# Substitutions in a minibinder against an archaeal Toprim protein

The target was a Toprim domain-containing protein from Archaea. Its binding site spanned helices and loops, with a small nonpolar patch surrounded by charged side chains.

Target sequence: MDYVELHDDLERVLDDLIEKNRFVPVIVEGEYDRRALHELGVLGDVRVLNRGNSILALCETLAREHREAIILTDWDVRGGRLARNLRDALTASGMRYDDELRARLTLLCRKDIKDVESLHRFVERVAELAASRNQQRPSKRYYSERARSRDTRRRSQD

Starting minibinder, 88 residues: MEKLTENQRKAIEEIINEGPEEVDEWIIGDAVVELLPPGDEPRDFIARIDGETFIVEVKRVGKMYKYTVEDAADQSIFETGEVEAKNQ

Predicted complex (target, then binder):
């Protein structure tokens, strides 16, 4: 595994997720997943499935204000089943869904982690491994590097 | 058991032989080809074709690329297949 390349690939998918989440809600399984995304700079609307609402009720609520939602359930068996149920419920509510960001993360992460709540620690670990190959010091904060490299408001205004 | 449509299979086999840059631009603009083993050979990737999102794992065996196509949501296998490699 080339950890420099893996880290770059993780940064690309996270940047895409962050940019899209500015306008499109993300749906996750639990509060710890939302916290992990927040640590990664995903600061838009993040909805949590296990807050007492049925999947259908959540999707009907989202449909009143949104035309699309990003599905980001865990990449284990239960998370996949939830992703399918969300896809069907969003479609039944007249919404589009994005399951491609989840698929990209699944491809990059599935051999090492099974849930979104572990994603922040995984990204940090990959950054450390990428840096240690040349005896470089690990980055102290992935979030800090992303903030510097992603002055996205400045970029998006071009 | 679900099966790939002929269009889906043709698109996946073409992606395997044409490389990552065409996949990004050709499929839907949002697809990402992940290069888990670096090199000139096709690598594992994600593709959205005809409304379905797939994870495709690829390996070179002799003159063939052998591949496994999974449902991106739950990783269940749609099918396995093979296509002759254009680069010998």

At the start, the binder's Ile46 and Ile55 lay against the target stretch from Ala103 to Arg110. Around them, binder Arg48 paired with target Asp99 and Glu100, while acidic binder residues met target Arg84, Arg87 and Arg110. All structures and binding outcomes here were predicted by computer, and none was measured. Each round tested one substitution in the parent sequence, meaning the best design up to that point.

## Round 1: isoleucine 46 to leucine

Ile46, in the binder's third strand, rested on target Ala103, Arg104 and Leu107. Leucine was predicted to improve binding greatly and was carried forward. It touched the same residues in a shifted pose, so moving the side-chain branch away from the backbone probably gave a better fit.

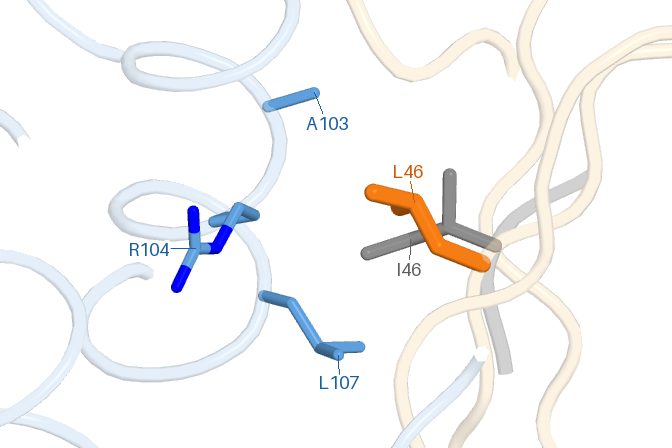
Isoleucine 46 (gray) to leucine (orange), with target Ala103, Arg104 and Leu107 in blue. Dashes in these pictures mark polar contacts in a single prediction; the text goes by what most predictions agree on, which may be fewer bonds.

## Round 2: aspartate 40 to proline

The binder's loop residue Asp40 had no stable contact with the target. Proline came out far behind in the prediction, and the parent sequence stood. The ring reached target Met1, Leu6 and Leu108 as the binder moved. These nonpolar contacts do not explain the loss, though proline's restricted backbone may have suited this parent poorly.

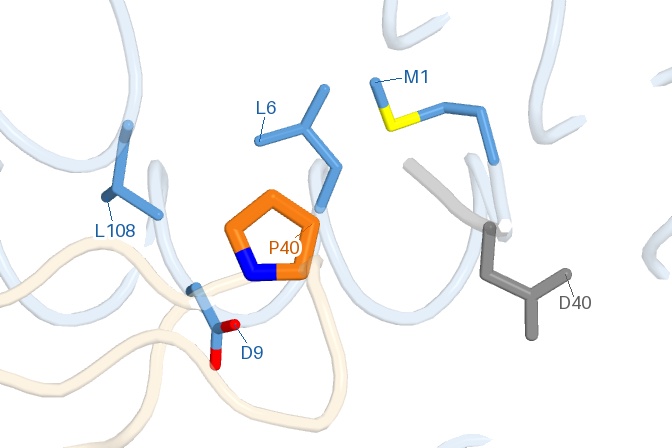
Aspartate 40 to proline, overlaid on the new pose near target Met1, Leu6, Asp9 and Leu108.

## Round 3: leucine 46 to phenylalanine

Binder Leu46 occupied the patch formed by target Ala103, Arg104 and Leu107. Phenylalanine was predicted to be severely damaging, so leucine stayed. No reliable pose emerged, but the aromatic ring may have been too bulky for a spot that distinguished even leucine from isoleucine.

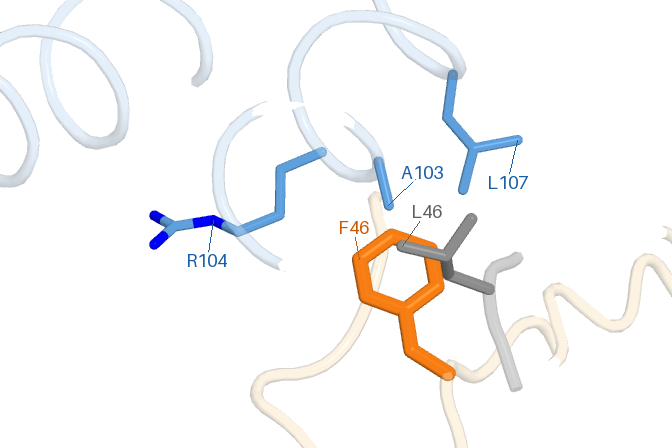
Leucine 46 to phenylalanine, with target Ala103, Arg104 and Leu107.

## Round 4: aspartate 44 to asparagine

From a binder loop, Asp44 touched target Leu107 and formed a salt bridge with Arg110. The predicted effect of asparagine was negative, and it was dropped. The neutral amide kept the Leu107 contact but lost the bridge, which apparently outweighed new bridges from binder Glu52 to target Arg84 and Arg87.

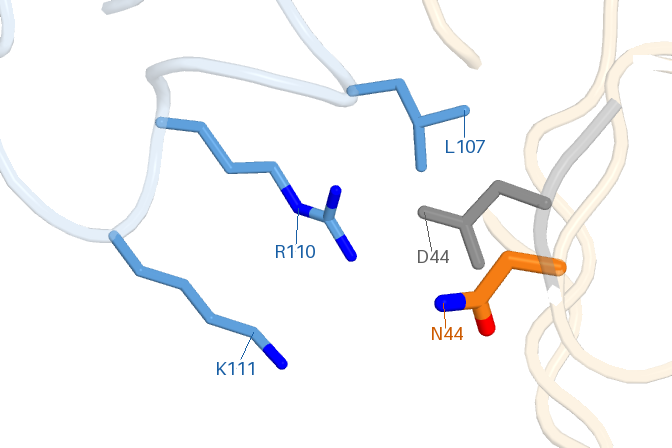
Aspartate 44 to asparagine, beside target Leu107, Arg110 and Lys111.

## Round 5: glutamine 75 to tryptophan

The binder's loop residue Gln75 hydrogen-bonded to the backbone of target Trp75 and lay against Thr106 and Arg110. The substitution was expected to reduce affinity sharply and was not kept. The new ring contacted target Val77, Thr106 and Arg110, but the backbone bond vanished, suggesting that extra packing could not replace a well-placed polar group.

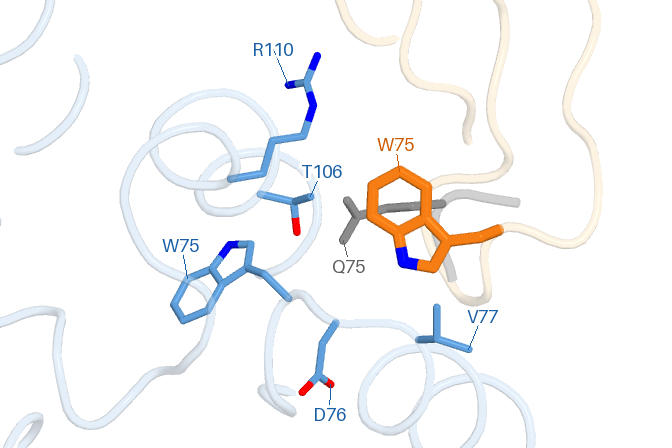
Binder glutamine 75 to tryptophan, overlaid near target Trp75, Val77, Thr106 and Arg110.

## Round 6: isoleucine 27 to lysine

Ile27, in the binder's first strand, made no consistent target contact in this parent. Lysine was predicted to impair binding, so isoleucine remained. The lysine found no partner either. Contacts leave the result unexplained, although losing a strand-favoring side chain might have contributed to the shift in pose.

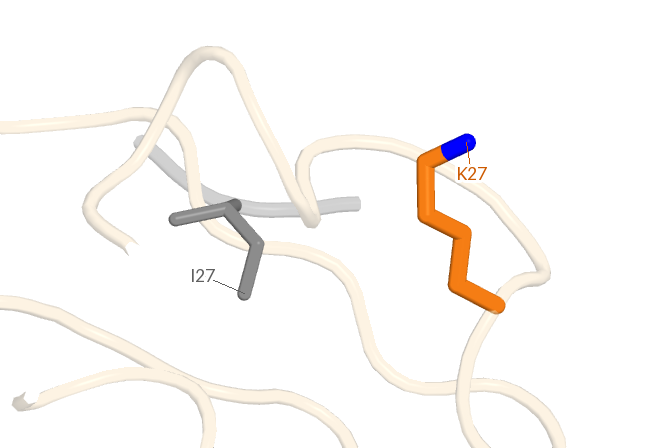
Isoleucine 27 to lysine, with the old binder laid onto the new pose.

## Round 7: proline 37 to glutamine

Pro37, in the binder's second strand, leaned on target Tyr142. Glutamine came out ahead in the prediction and entered the parent sequence. It had no steady partner in the shifted pose, and binder Glu57 lost its salt bridge to target Arg110. The benefit may therefore have come from the backbone, since proline often fits poorly in strands.

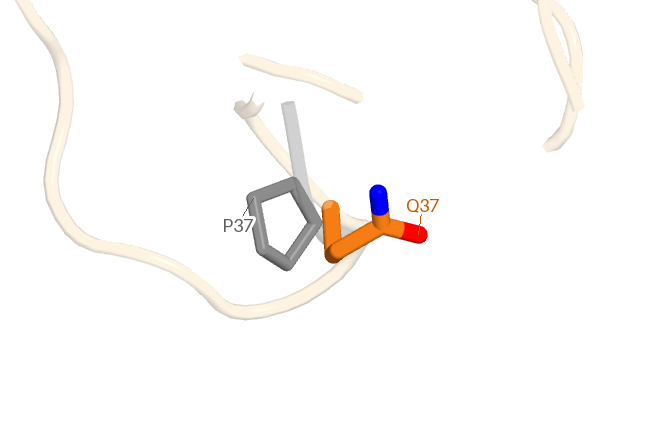
Proline 37 to glutamine, with the old binder superimposed on the new pose.

## Round 8: alanine 73 to asparagine

Ala73, in a binder loop, used its backbone to hydrogen-bond with target Arg102. Asparagine left predicted binding about the same, and alanine was retained. The variant kept that bond, added another to Arg102 and touched target Arg84. An exposed hydrogen bond often just replaces one to water, which could account for the tie.

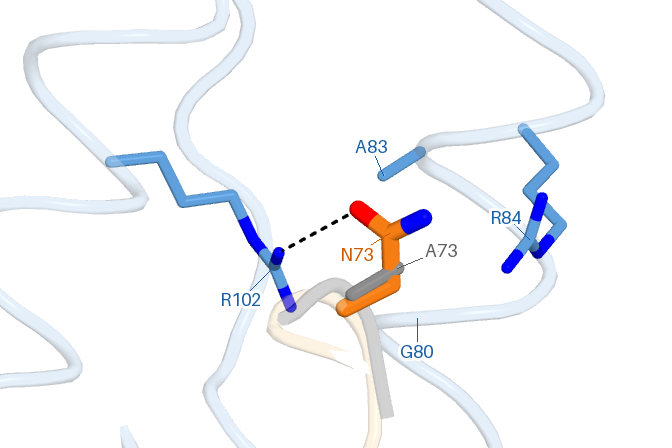
Alanine 73 to asparagine, among target Gly80, Ala83, Arg84 and Arg102.

## Round 9: tryptophan 26 to methionine

In the binder's first strand, Trp26 lay against target Glu100. Methionine was expected to reduce affinity and was set aside. It still reached Glu100, but binder Gln75 lost its packing against target Thr106 and Arg110. The large, rigid ring may have helped to orient the binder.

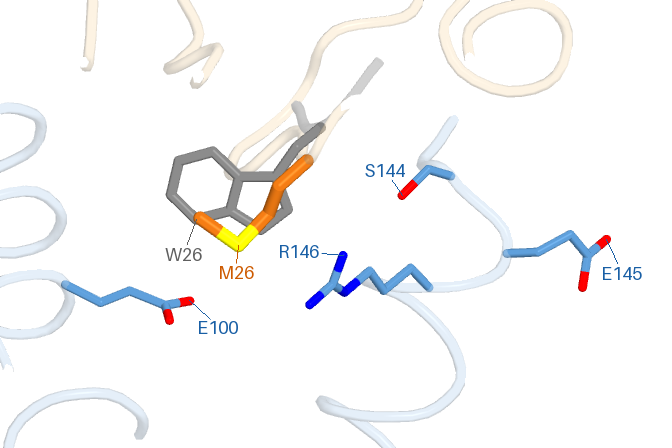
Tryptophan 26 to methionine, with target Glu100, Ser144, Glu145 and Arg146.

## Round 10: threonine 53 to leucine

Thr53, in the binder's fourth strand, only grazed target Ala103. Leucine was predicted to be advantageous and was adopted. It settled against target Asp99 and Glu100, while binder Arg48 gained a salt bridge to Glu100. The longer side chain probably filled a gap and supported that charge pair.

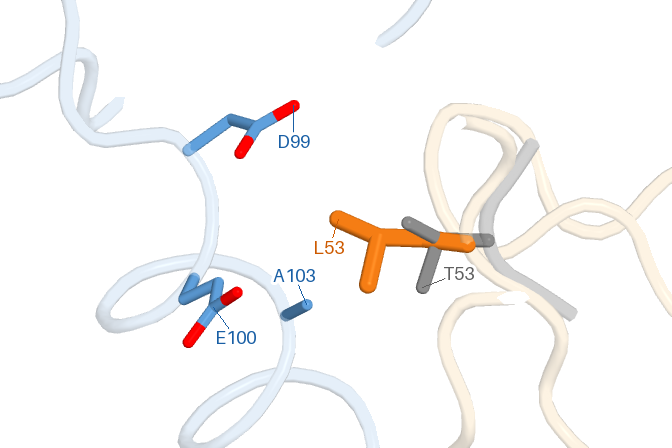
Threonine 53 to leucine, beside target Asp99, Glu100 and Ala103.

## Round 11: glycine 29 to tyrosine

Gly29, in a binder loop, made only glancing contact with target Leu107. Tyrosine was predicted to be tolerated without benefit, leaving the parent sequence unchanged. It lay against target Tyr142, and their backbones formed a hydrogen bond. Losing glycine's conformational freedom may have offset these additions.

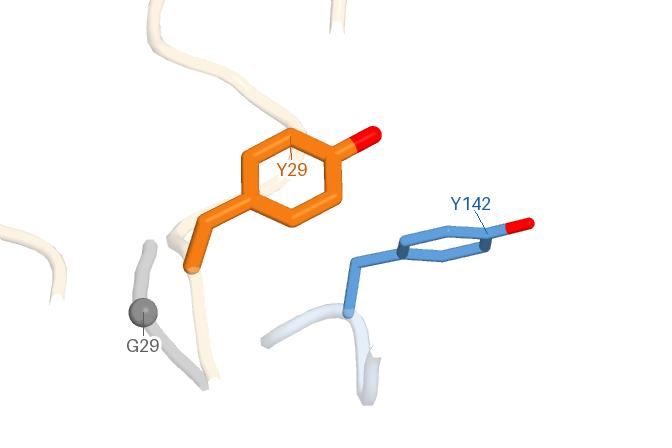
Glycine 29 to tyrosine, overlaid near target Tyr142.

## Round 12: glutamate 57 to tryptophan

Glu57, in the binder's fourth strand, formed a salt bridge with target Lys111. The tryptophan variant fell behind in the prediction and was discarded. Its ring found no lasting contact, and the bridge from binder Asp44 to target Arg110 also disappeared. An acid seemed better matched to this basic edge of the site.

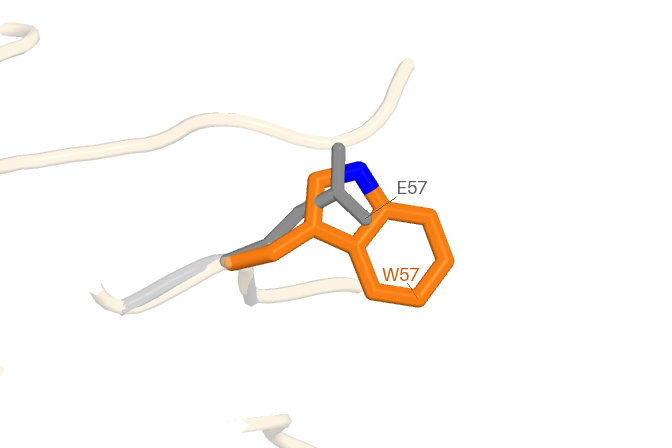
Glutamate 57 to tryptophan, with the old binder laid onto the new pose.

## Round 13: arginine 48 to threonine

From the binder's third strand, Arg48 formed salt bridges with target Asp99 and Glu100 and lay along the latter. Threonine was predicted to impair binding, so arginine stayed. The replacement merely brushed target Glu100 and Arg154, presumably lacking both the reach and the charge to engage the acidic pair.

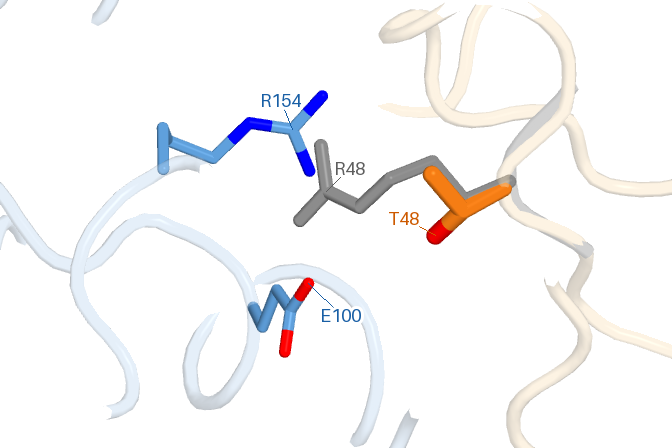
Arginine 48 to threonine, overlaid near target Glu100 and Arg154.

## Round 14: isoleucine 27 to tyrosine

In the current parent sequence, binder Ile27 touched target Glu100. Tyrosine came out about level in the prediction and was not adopted. It made no stable target contact, so the Glu100 contact probably mattered little. Unlike lysine, tyrosine may have preserved the strand's largely nonpolar character at this position.

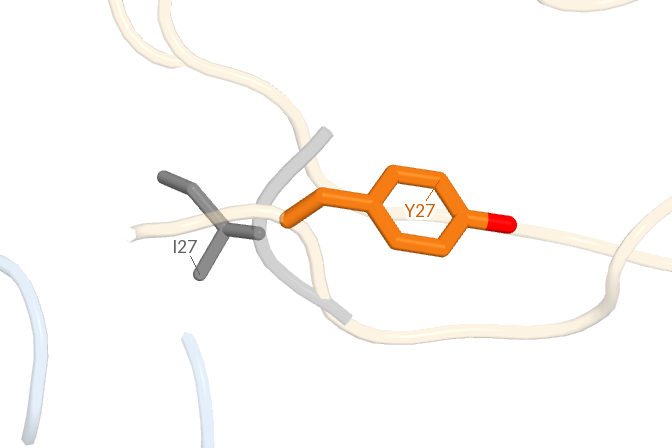
Isoleucine 27 to tyrosine, with the old binder superimposed on the new pose.

## Round 15: aspartate 40 to proline

Binder Asp40 still lacked a steady partner, but the parent sequence now carried Gln37 and Leu53. This time proline was expected to enhance affinity, and it was kept. It nestled against target Met1, Leu107 and Leu108, while binder Gln37 gained a hydrogen bond to target Arg104 and contact with Leu107. Binder Asp44 let go of target Leu107 and Arg110. The reversal from round 2 suggests that the intervening substitutions, perhaps the removal of nearby Pro37, let the loop sit differently.

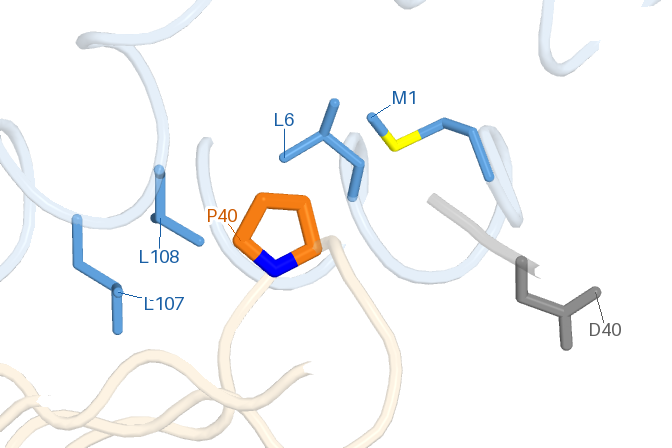
Aspartate 40 to proline, overlaid near target Met1, Leu6, Leu107 and Leu108.

## Round 16: isoleucine 55 to asparagine

Ile55, in the binder's fourth strand, pressed against target Thr106, Leu107 and Arg110. The predicted effect was strongly negative, and isoleucine was retained. Asparagine scarcely reached Leu107 and Arg110. Binder Glu57 also lost its bridge to target Lys111, and binder Gln75 its bond to target Trp75, implying that nonpolar packing here held the surrounding polar contacts in place.

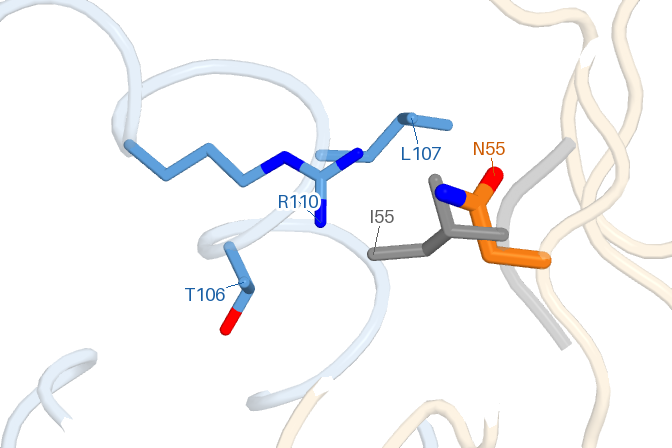
Isoleucine 55 to asparagine, with target Thr106, Leu107 and Arg110.

## Round 17: leucine 35 to valine

Leu35, in the binder's second strand, had no persistent contact with the target. Valine was predicted to improve binding and joined the parent sequence. It had no target partner either, so contacts do not explain the gain. Valine's preference for strands is one possible reason.

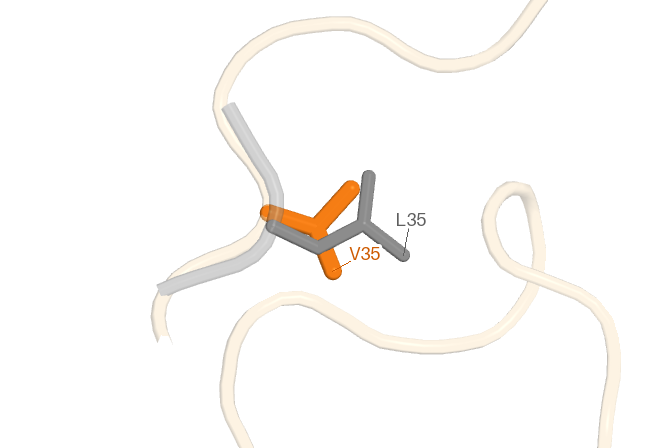
Leucine 35 to valine in the binder.

## Round 18: aspartate 24 to histidine

The binder's loop residue Asp24 lightly touched target Asp151 and Thr152. Histidine made no appreciable difference to predicted binding and was left out. It contacted both residues and target Arg150, whose backbone it hydrogen-bonded. This segment near the target's C terminus may be too mobile to reward added contacts.

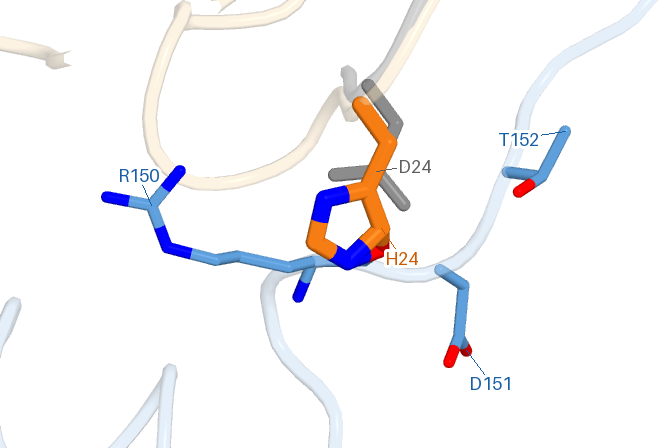
Aspartate 24 to histidine, beside target Arg150, Asp151 and Thr152.

## The final design

The best design came from round 17 and carried Val35, Gln37, Pro40, Leu46 and Leu53. It came out far ahead of the start in the prediction, with a confidently modelled interface.

Final sequence: MEKLTENQRKAIEEIINEGPEEVDEWIIGDAVVEVLQPGPEPRDFLARIDGELFIVEVKRVGKMYKYTVEDAADQSIFETGEVEAKNQ

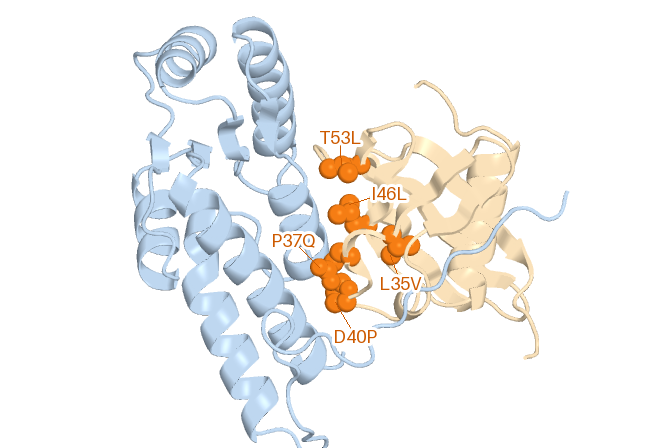
The final complex, with the target pale blue, the binder pale orange and side chains that differ from the start as orange spheres.

## What this target wants from a binder

The predictions favored an aliphatic center on the binder: Leu46 against target Ala103 and Arg104, Ile55 against Leu107 and Arg110, and Leu53 beside Asp99. Both shape and polarity appeared to matter, since phenylalanine at 46 and asparagine at 55 carried large predicted penalties.

Around that center, they favored complementary charges and a well-placed hydrogen bond. Binder Arg48 faced target Glu100, binder Glu57 faced Arg110 and Lys111, and binder Gln75 bonded to the backbone of target Trp75. Binder Glu52, Glu70 and Asp71 also paired with target arginines, though they were never varied. The predictions argued against tryptophan at binder positions 57 and 75, threonine at 48, methionine at 26, lysine at 27, and neutralizing Asp44 while it bridged to target Arg110.

Finally, the predictions favored Val35 and Gln37 in the binder's second strand, but Pro40 only in the parent that already held Gln37 and Leu53, so a substitution's value could depend on its background. Extra contacts from binder loop positions 24, 29 and 73 brought no predicted gain.